# Redesigning an antibody Fv against a sulfite reductase subunit

The target is the dissimilatory-type sulfite reductase gamma subunit from Lawsonia intracellularis.

Target sequence: MAEVIYKGKNFEVDEDGFLLNFENWGPEWVDYVKESEGISEVTDAHRKIIEFLQDYYKKNGIAPMVRIISKNTGYKLKEIYEFFPSGPGKGACRMAGLPKPTGCV

Starting Fv, numbered sequentially along each chain: VH: QVQLQESGPGLVKPSETLSLTCTVSGGSISLRHPFWTWIRQSPGKGLEWIGHIGFNENTVYNPSLKSRLTISIDTSKTQFSLKLSSVTAADTAIYYCVRENYKDDTAIWGQGTMVTVSS VL: DIQMTQSPSSLSASVGDRVTITCQASQDIDDDLNWYQQKPGKAPKLLIYDATKLQTGVPSRFSGSGSGTDFTFTISSLQPEDIATYFCQHTYTEIKAFGGGTKVEIK

Predicted structure:
């Protein structure tokens, strides 16, 4: 367990930087991950993916596979990597406040 | 112009660890877009994608190799590496390092290096 | 996982012949398929991406078609320099896979 302090707000994270307590997810967490990913702007495309990930996780208890993300959002894997340079797991799931995905992403 | 060159021992004994390095010249390795990829080719199995390392050291491994595989990157040396533990004769192959760039749909391949696993 | 079945494994054709190679994916991969050319002693070279799109600098005699599970690679008029092994590769998931290859020879 580690801590991230960003603009006065404290986040508990796992060893790979994933948020441990979803209750702490919000605009500051999104902004923190945006900067760590080198994203200049969080767009509607980013928010669409984040919302899908959160809704899917709430319903299923696990993160979706990439092909499920693509099918439901309309974005191909290549586009997901353009939006989230660290990919659908370390990039998108982390920004969405989900725990570290296990197995396939 | 970016160039990739594989280096490492050409002969590895069974049960030991295969260790290869890819040196990147003529460009930067500290980029958000490229996947730094390993691919191998054997007479029996053809081309096999091994895995890649990307931005923030995001790694993706072929499930068939995952338990024995480590891919890492050293941006200060402009290098990325492959370690495959507990090798057998089935790991005998030509190993290629590849820069894949999703942003402009390009791939730059190294020349390949032959690795033989033999007693 | 997604398996790529490529056929034929080898073929011989005359200069000027039309050559056709096929790949079948074990499941729907949309158009996320690449075609590579590998000449003896060389690394593979990307010819076609996204099933149909010609990579920069690749001669127009090379083409690709298909989507879903069935894909075709065509050389409209075989040239001596086209002697090579050709591979398909899916890029539908983060885990990539290649077809078994097709060796093309001049008879």
């Amino acid at each position: 367990m580690a801590e991230v302090i960003y603009k006065g707000k404290n986040f508990e994270v796992d060893e790979d930087g994933f948020l441990l307590n979803f209750e702490n997810w919000g605009p500051e967490w999104v902004d923190y991950v945006k900067e760590s990913e080198g994203i200049s702007e969080v767009t509607d495309a980013h928010r669409k993916i984040i919302e899908f990930l959160q809704d899917y996780y709430k319903k299923n208890g696990i993160a979706p596979m990439v092909r499920i993300i693509s099918k439901n959002t309309g974005y191909k894997l290549k586009e997901i990597y353009e939006f989230f340079p660290s990919g659908p797991g370390k990039g998108a799931c982390r920004m969405a406040g989900l725990p570290k995905p296990t197995g396939c992403v | 112009q970016v160039q990739l060159q594989e280096s490492g021992p050409g002969l590895v004994k069974p049960s030991e660890t295969l260790s290869l390095t890819c040196t990147v010249s003529g460009g930067s390795i500290s980029l958000r877009h490229p996947f730094w990829t390993w691919i191998r080719q054997s007479p029996g199995k053809g081309l096999e994608w091994i895995g890649h390392i990307g931005f923030n050291e995001n790694t993706v491994y072929n499930p068939s190799l995952k338990s024995r595989l480590t891919i890492s990157i050293d941006t200060s040396k402009t290098q990325f590496s492959l370690k495959l533990s507990s090798v057998t004769a089935a790991d005998t192959a030509i190993y290629y390092c590849v820069r894949e760039n999703y942003k402009d749909d390009t791939a730059i391949w190294g020349q390949g290096t032959m690795v033989t696993v033999s007693s | 996982d997604i398996q790529m079945t490529q056929s034929p494994s080898s073929l011989s054709a005359s200069v000027g012949d039309r050559v056709t190679i096929t790949c079948q994916a074990s499941q729907d991969i949309d158009d996320d398929l690449n075609w590579y050319q590998q000449k003896p002693g060389k690394a593979p070279k990307l010819l076609i991406y996204d099933a149909t799109k010609l990579q920069t600098g690749v001669p127009s005699r090379f083409s690709g078609s298909g989507s879903g599970t069935d894909f075709t690679f065509t050389i409209s008029s075989l040239q001596p320099e086209d002697i090579a092994t050709y591979f398909c590769q899916h890029t539908y998931t983060e885990i990539k896979a290649f077809g078994g290859g097709t060796k093309v020879e001049i008879k």

All structures and binding effects described here are computed, not measured.

## 1. VH R32K

Compared with the starting design, the binder carrying VH R32K shows a predicted gain in affinity. In CDR-H1, arginine hydrogen-bonds to the backbone of target G38 and rests against both G38 and P85. Lysine keeps the hydrogen bond and the P85 contact. Its smaller tip may sit more easily beside these target loops, though no new contact explains the gain. This mutant becomes the incumbent.

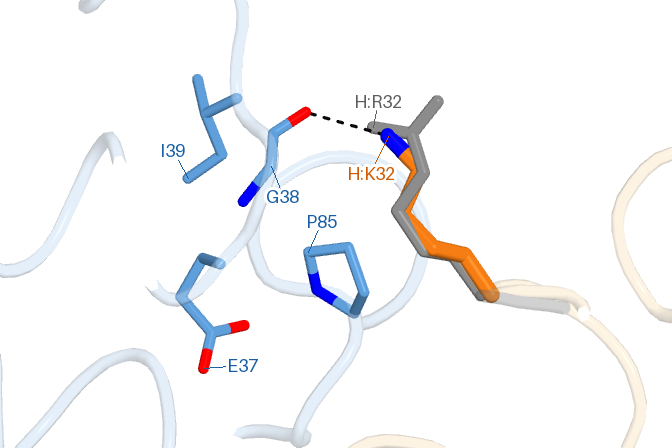
VH R32K near target E37, G38, I39 and P85, with the old side chain gray, the new one orange and target residues blue. Throughout, dashed lines are the polar contacts of just the one model drawn; the text follows the consensus of the predictions, so the two can differ.

## 2. VL D31Y

Here's what VL D31Y does in the model: it lowers affinity. The CDR-L1 aspartate forms a salt bridge with target K76, while tyrosine finds no lasting partner. VL D30 takes up a bridge to K76 and VL Y92 settles against target R67, but these do not compensate. A negative charge seems to suit position 31 better than a neutral ring. D31 stays.

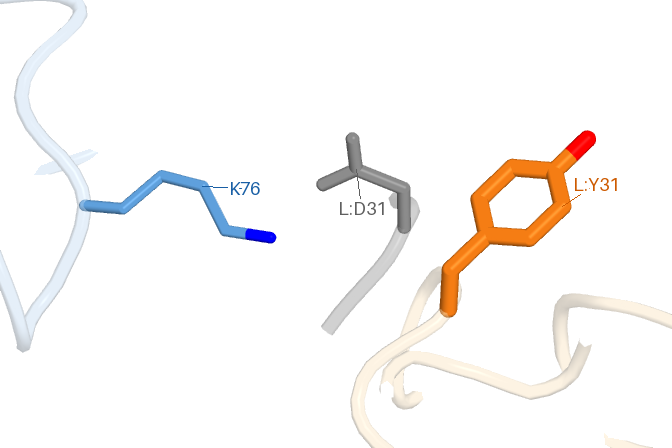
VL D31Y beside target K76.

## 3. VH K103T + VL Y92F

Swap in VH K103T + VL Y92F and the Fv ends up a weaker predicted binder. In CDR-H3, lysine and threonine both just graze target E82. In CDR-L3, tyrosine brushes target R67 and L77, while phenylalanine lies more fully against R67. Losing a charge near E82 or a hydroxyl near R67 could matter, but the contacts don't settle it. Neither substitution is kept.

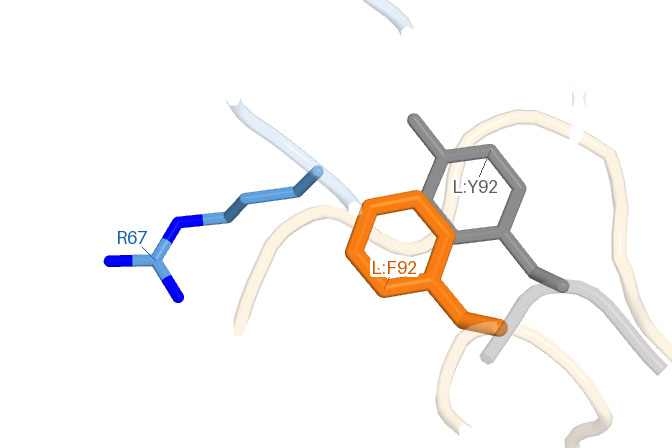
VL Y92F beside target R67.

## 4. VH N56L + VL E94F

Judged against the incumbent, the VH N56L + VL E94F mutant's predicted hold on the target is far looser. N56, in CDR-H2, hydrogen-bonds to target S86 and, through its own backbone, to K90. E94, in CDR-L3, nestles against target L77, Y81 and P88 and hydrogen-bonds to Y81. Neither replacement side chain can form hydrogen bonds, a plausible cause, but the mutant cannot be placed reliably on the target. Both are dropped.

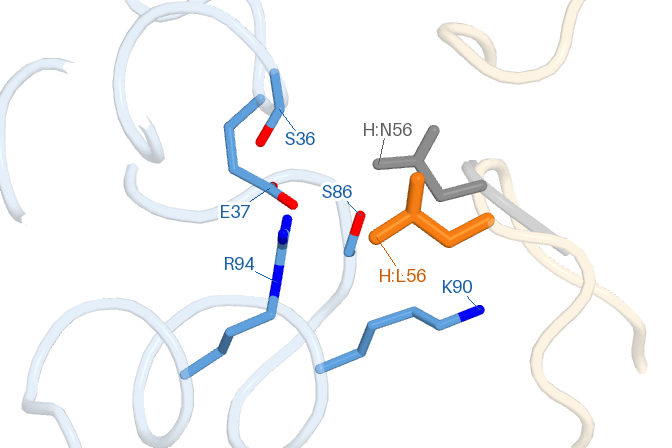
VH N56L laid onto the earlier design's pose, with target S36, E37, S86, K90 and R94.

## 5. VH Y102V + VL D50W

Introduced into this binder, VH Y102V + VL D50W is a major setback for predicted binding. Y102, in CDR-H3, leans on target Y81 and hydrogen-bonds to its backbone. D50, in CDR-L2, pairs with K78 on the same target helix. Valine lacks tyrosine's reach and hydroxyl, and tryptophan trades charge for bulk. Either could be responsible, and the mutant's binding mode is uncertain. The incumbent stands.

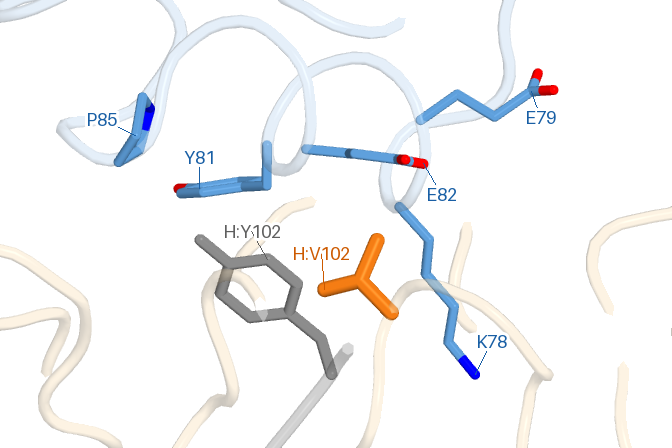
VH Y102V with target K78, E79, Y81, E82 and P85.

## 6. VH F35Y + VH V60L

Next to the incumbent, the binder carrying VH F35Y + VH V60L shows a large computed loss of affinity. F35, in CDR-H1, sits against target Y81, which V60 in CDR-H2 only skims. Both substitutions add bulk, so crowding around Y81 is a reasonable guess, although there is no dependable model of the complex to check it against. Neither carries forward.

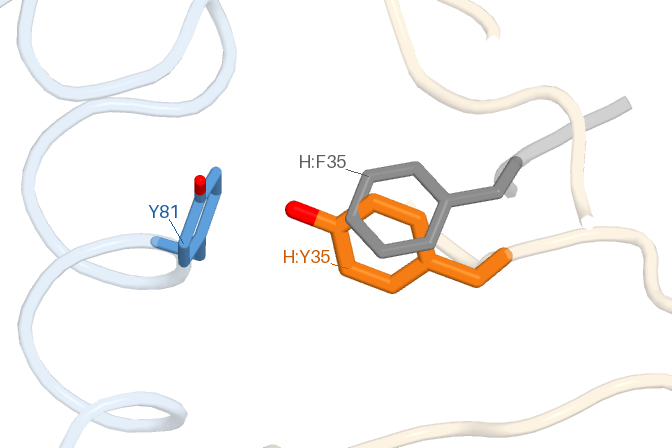
VH F35Y beside target Y81.

## 7. VL D32R

As for VL D32R, it sharply lowers predicted affinity. The CDR-L1 aspartate makes a salt bridge with target K76, and with arginine no convincing bound arrangement emerges. A long, positive side chain probably fits poorly so close to the target's K76 and K78, on grounds of both size and charge. The substitution is discarded.

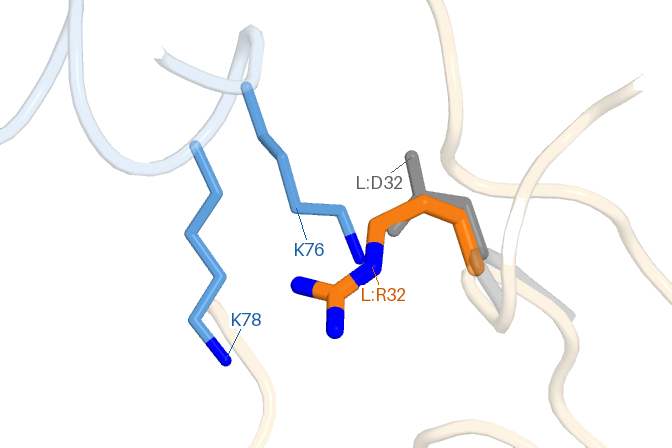
VL D32R laid onto the earlier design's pose, with target K76 and K78.

## 8. VH N56H

Put in VH N56H and the Fv is expected to bind more weakly. Histidine retains asparagine's hydrogen bonds to target S86 and K90. It also bonds to the backbone of target S36, and both bonds to and presses against E37. These richer contacts don't explain the loss; perhaps the ring is an awkward fit where a compact amide sits comfortably. N56 remains.

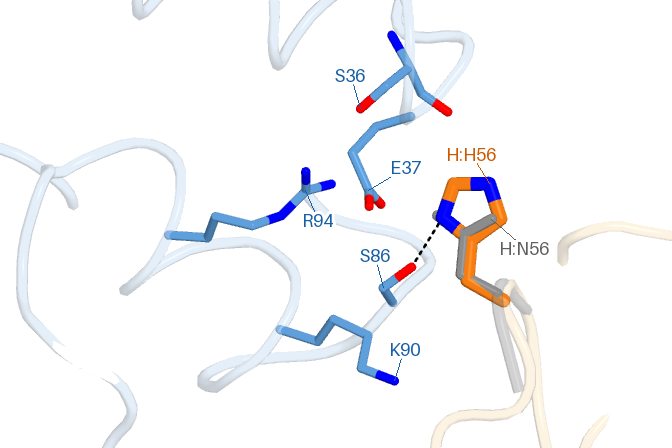
VH N56H among target S36, E37, S86, K90 and R94.

## 9. VH N58E

Relative to the incumbent, the VH N58E mutant's modelled grip is much looser. This CDR-H2 asparagine rests on target S86 and hydrogen-bonds to its backbone. Glutamate gives up both contacts and lies against target K90 without forming a salt bridge. VH N56 also loses its backbone bond to K90, though VL Y92 gains contact with target R67. The short amide appears to hold CDR-H2 in register, and it is retained.

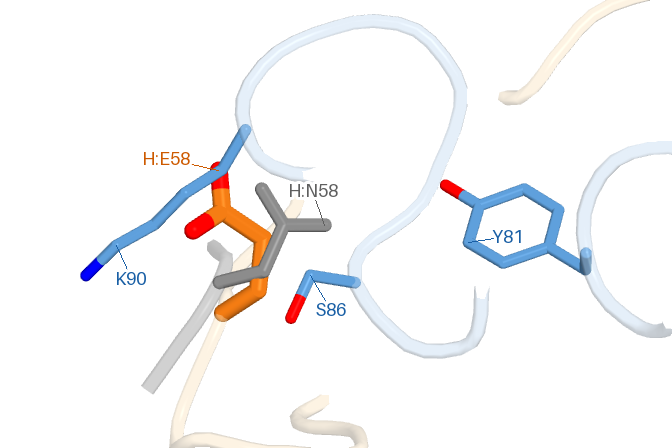
VH N58E with target Y81, S86 and K90.

## 10. VH E57Q + VL D32L

In this binder, VH E57Q + VL D32L is predicted to be a severe setback. E57, in CDR-H2, has only a glancing contact with target K90, and D32 bridges to target K76. Neither replacement keeps a stable contact. Leucine may be too bulky and greasy for this spot, but the pair also removes two negative charges near lysines, so the cause is unresolved. The incumbent is unchanged.

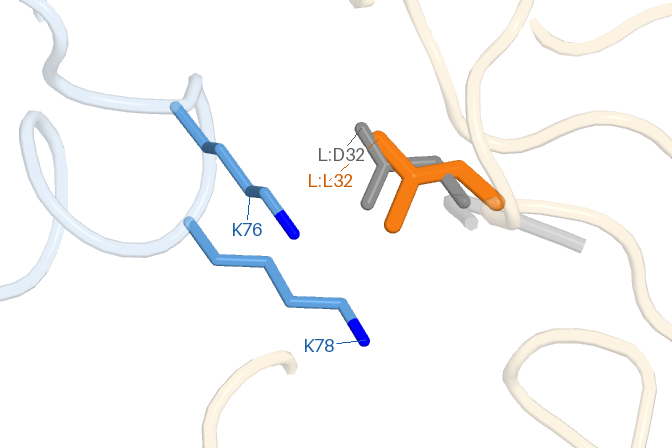
VL D32L near target K76 and K78.

## 11. VH N58F + VL T91Y

In comparison to the incumbent, the binder carrying VH N58F + VL T91Y shows a steep drop in predicted affinity. Phenylalanine cannot reproduce N58's hydrogen bond to the target S86 backbone. Tyrosine puts a large ring in CDR-L3, where T91 lightly touches target L77. Lost bonding or crowding could each contribute, but the mutant's position on the target is too uncertain to tell. Both are set aside.

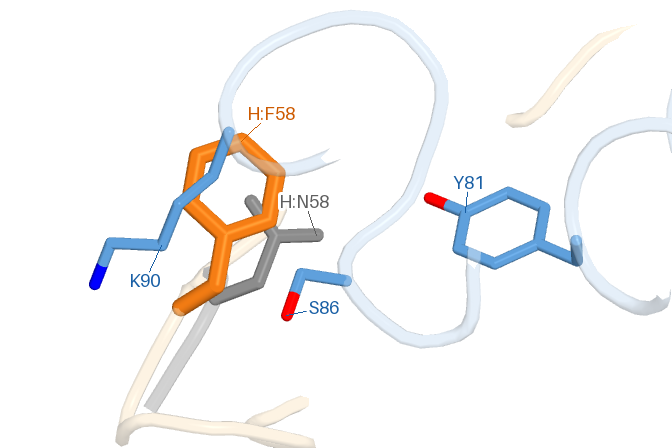
VH N58F laid onto the earlier design's pose, with target Y81, S86 and K90.

## 12. VH N56G + VH D105Q

Here's the computed effect of VH N56G + VH D105Q: it reduces affinity. Glycine keeps the backbone bond to target K90 but has no side chain to reach S86. In CDR-H3, glutamine replaces D105's salt bridge to target K78 with a faint contact. Each substitution removes a polar interaction, so both may play a part. Neither is adopted.

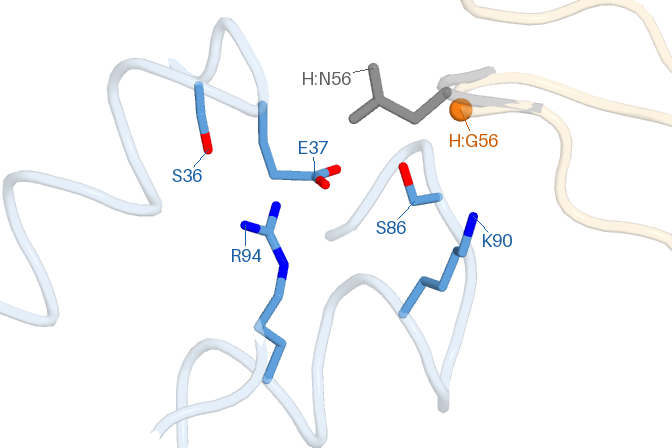
VH N56G among target S36, E37, S86, K90 and R94.

## 13. VH F35L + VL Y92D

Swap in VH F35L + VL Y92D and the Fv comes out a stronger predicted binder. Leucine preserves the contact with target Y81, so position 35 need not be aromatic. Where Y92 only brushed target R67 and L77, aspartate forms a salt bridge with R67, and VL D28 in CDR-L1 makes another. Charge pairing is an appealing explanation, though leucine's share is unknown. This mutant is the new incumbent.

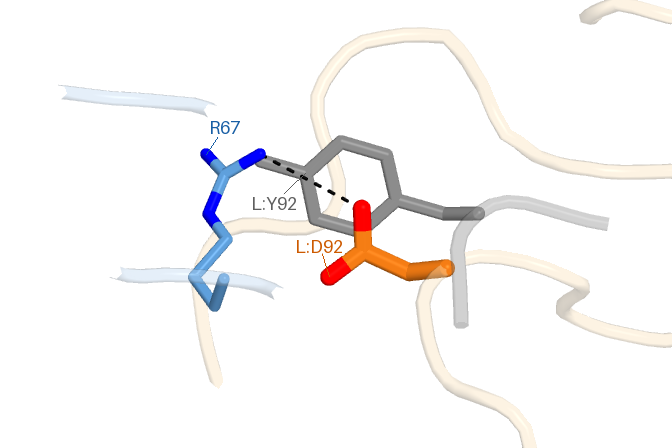
VL Y92D beside target R67.

## 14. VH F55L + VL D92L

Set against the new incumbent, the VH F55L + VL D92L mutant's predicted hold is looser. In CDR-H2, leucine keeps F55's contacts with target E37 and P85 and its backbone bond to S86, while VH N56 gains a hydrogen bond to E37. Leucine at VL 92 gives up the bridge to target R67 and merely skims V66 and L77. That bridge is the likelier cause, though a smaller residue 55 may also cost something. Both are dropped.

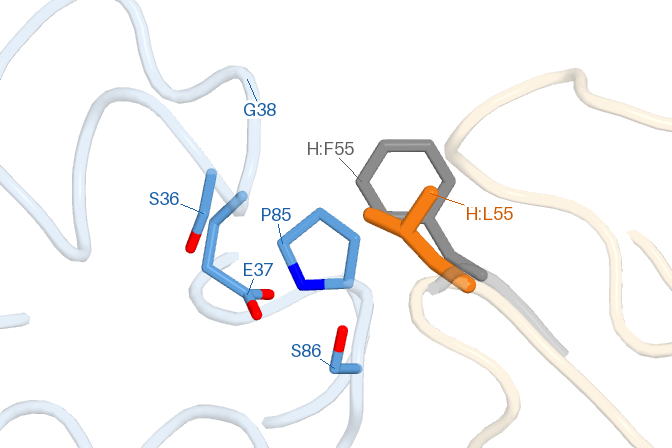
VH F55L with target S36, E37, G38, P85 and S86.

## 15. VH K103R + VL D92Y

Brought into this binder, VH K103R + VL D92Y is a step back for modelled binding. Arginine turns a marginal contact with target E82 into a salt bridge, and VH N56 adds a bond to target E37. Tyrosine lies against target R67, but the bridges to it from VL D92 and D28 both disappear. Pairing with R67 seems to matter more than pairing with E82. The incumbent holds.

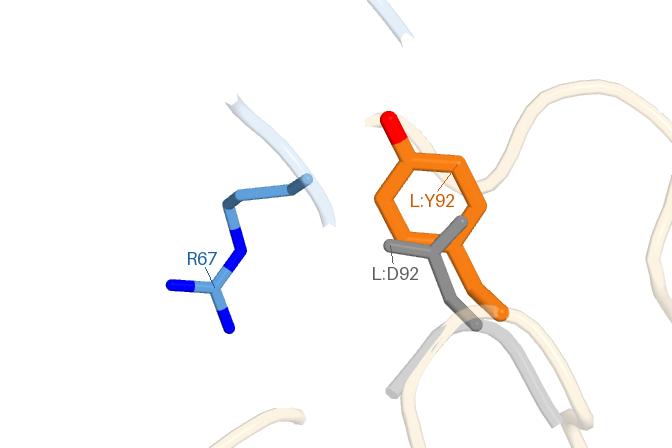
VL D92Y beside target R67.

## 16. VH N58L + VL D28N

Compared with the incumbent, the binder carrying VH N58L + VL D28N shows a large predicted loss of affinity. Leucine still touches target S86 and K90 but loses the hydrogen bond to the S86 backbone, and VH N56 loses its bonds to both residues. VL N28 trades a salt bridge with target R67 for a backbone hydrogen bond and close contact. The disruption in CDR-H2 echoes N58E, making position 58 the main suspect. Neither is kept.

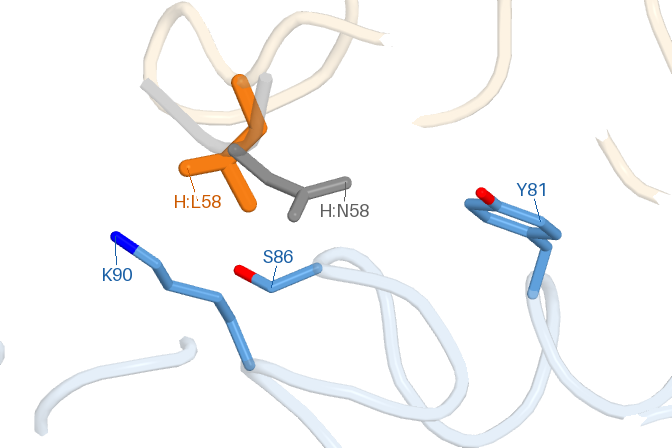
VH N58L with target Y81, S86 and K90.

## 17. VH P34V + VL D32S

Here's what VH P34V + VL D32S does in the model: it raises affinity. Neither proline nor valine at this CDR-H1 position makes lasting contact with the target. Serine only grazes target K76, giving up D32's salt bridge, and VL D28's bridge to target R67 goes too. VL E94 gains a contact with target V105.

These contacts don't readily explain the gain. Replacing proline may let CDR-H1 relax, and VL 32 may need a small polar residue more than a charge, which would fit the arginine and leucine results. Both substitutions are kept.

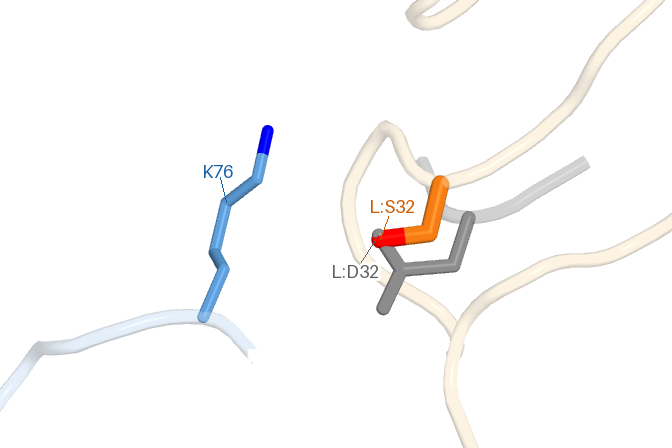
VL D32S beside target K76.

## What this target wants from a binder

The best design carries VH R32K + P34V + F35L and VL D32S + Y92D. It is predicted to bind far better than the starting Fv, with a confidently modelled interface.

Final sequence: VH: QVQLQESGPGLVKPSETLSLTCTVSGGSISLKHVLWTWIRQSPGKGLEWIGHIGFNENTVYNPSLKSRLTISIDTSKTQFSLKLSSVTAADTAIYYCVRENYKDDTAIWGQGTMVTVSS VL: DIQMTQSPSSLSASVGDRVTITCQASQDIDDSLNWYQQKPGKAPKLLIYDATKLQTGVPSRFSGSGSGTDFTFTISSLQPEDIATYFCQHTDTEIKAFGGGTKVEIK

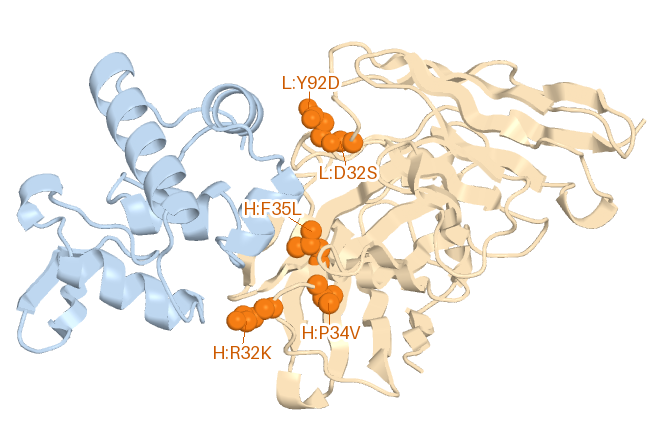
The final complex, with the target pale blue, the binder pale orange and the side chains that differ from the start as orange spheres.

The predictions favor close, uncrowded contact around target Y81, supplied by VH L35, VH Y102 and VL E94. Along the neighboring target loops, they favor lysine at VH 32, the retained phenylalanine at VH 55 and compact asparagines at VH 56 and 58. N58 looks especially sensitive: it bonds to both Y81 and the S86 backbone in the final model, and every mutant replacing it fares far worse.

They also favor aspartates facing the target's basic residues: VL D31 at K76, VL D50 and VH D105 at K78, and VL D92 at R67. VL 32 can do without its charge, with serine working alongside VH P34V. Many of these preferences rest on paired substitutions, so individual contributions remain uncertain.

The predictions argue against large or positive side chains at VL 32, extra bulk around target Y81, and hydrophobic replacements for hydrogen-bonding or charge-paired residues. As VH N56H shows, more contacts alone need not mean tighter predicted binding.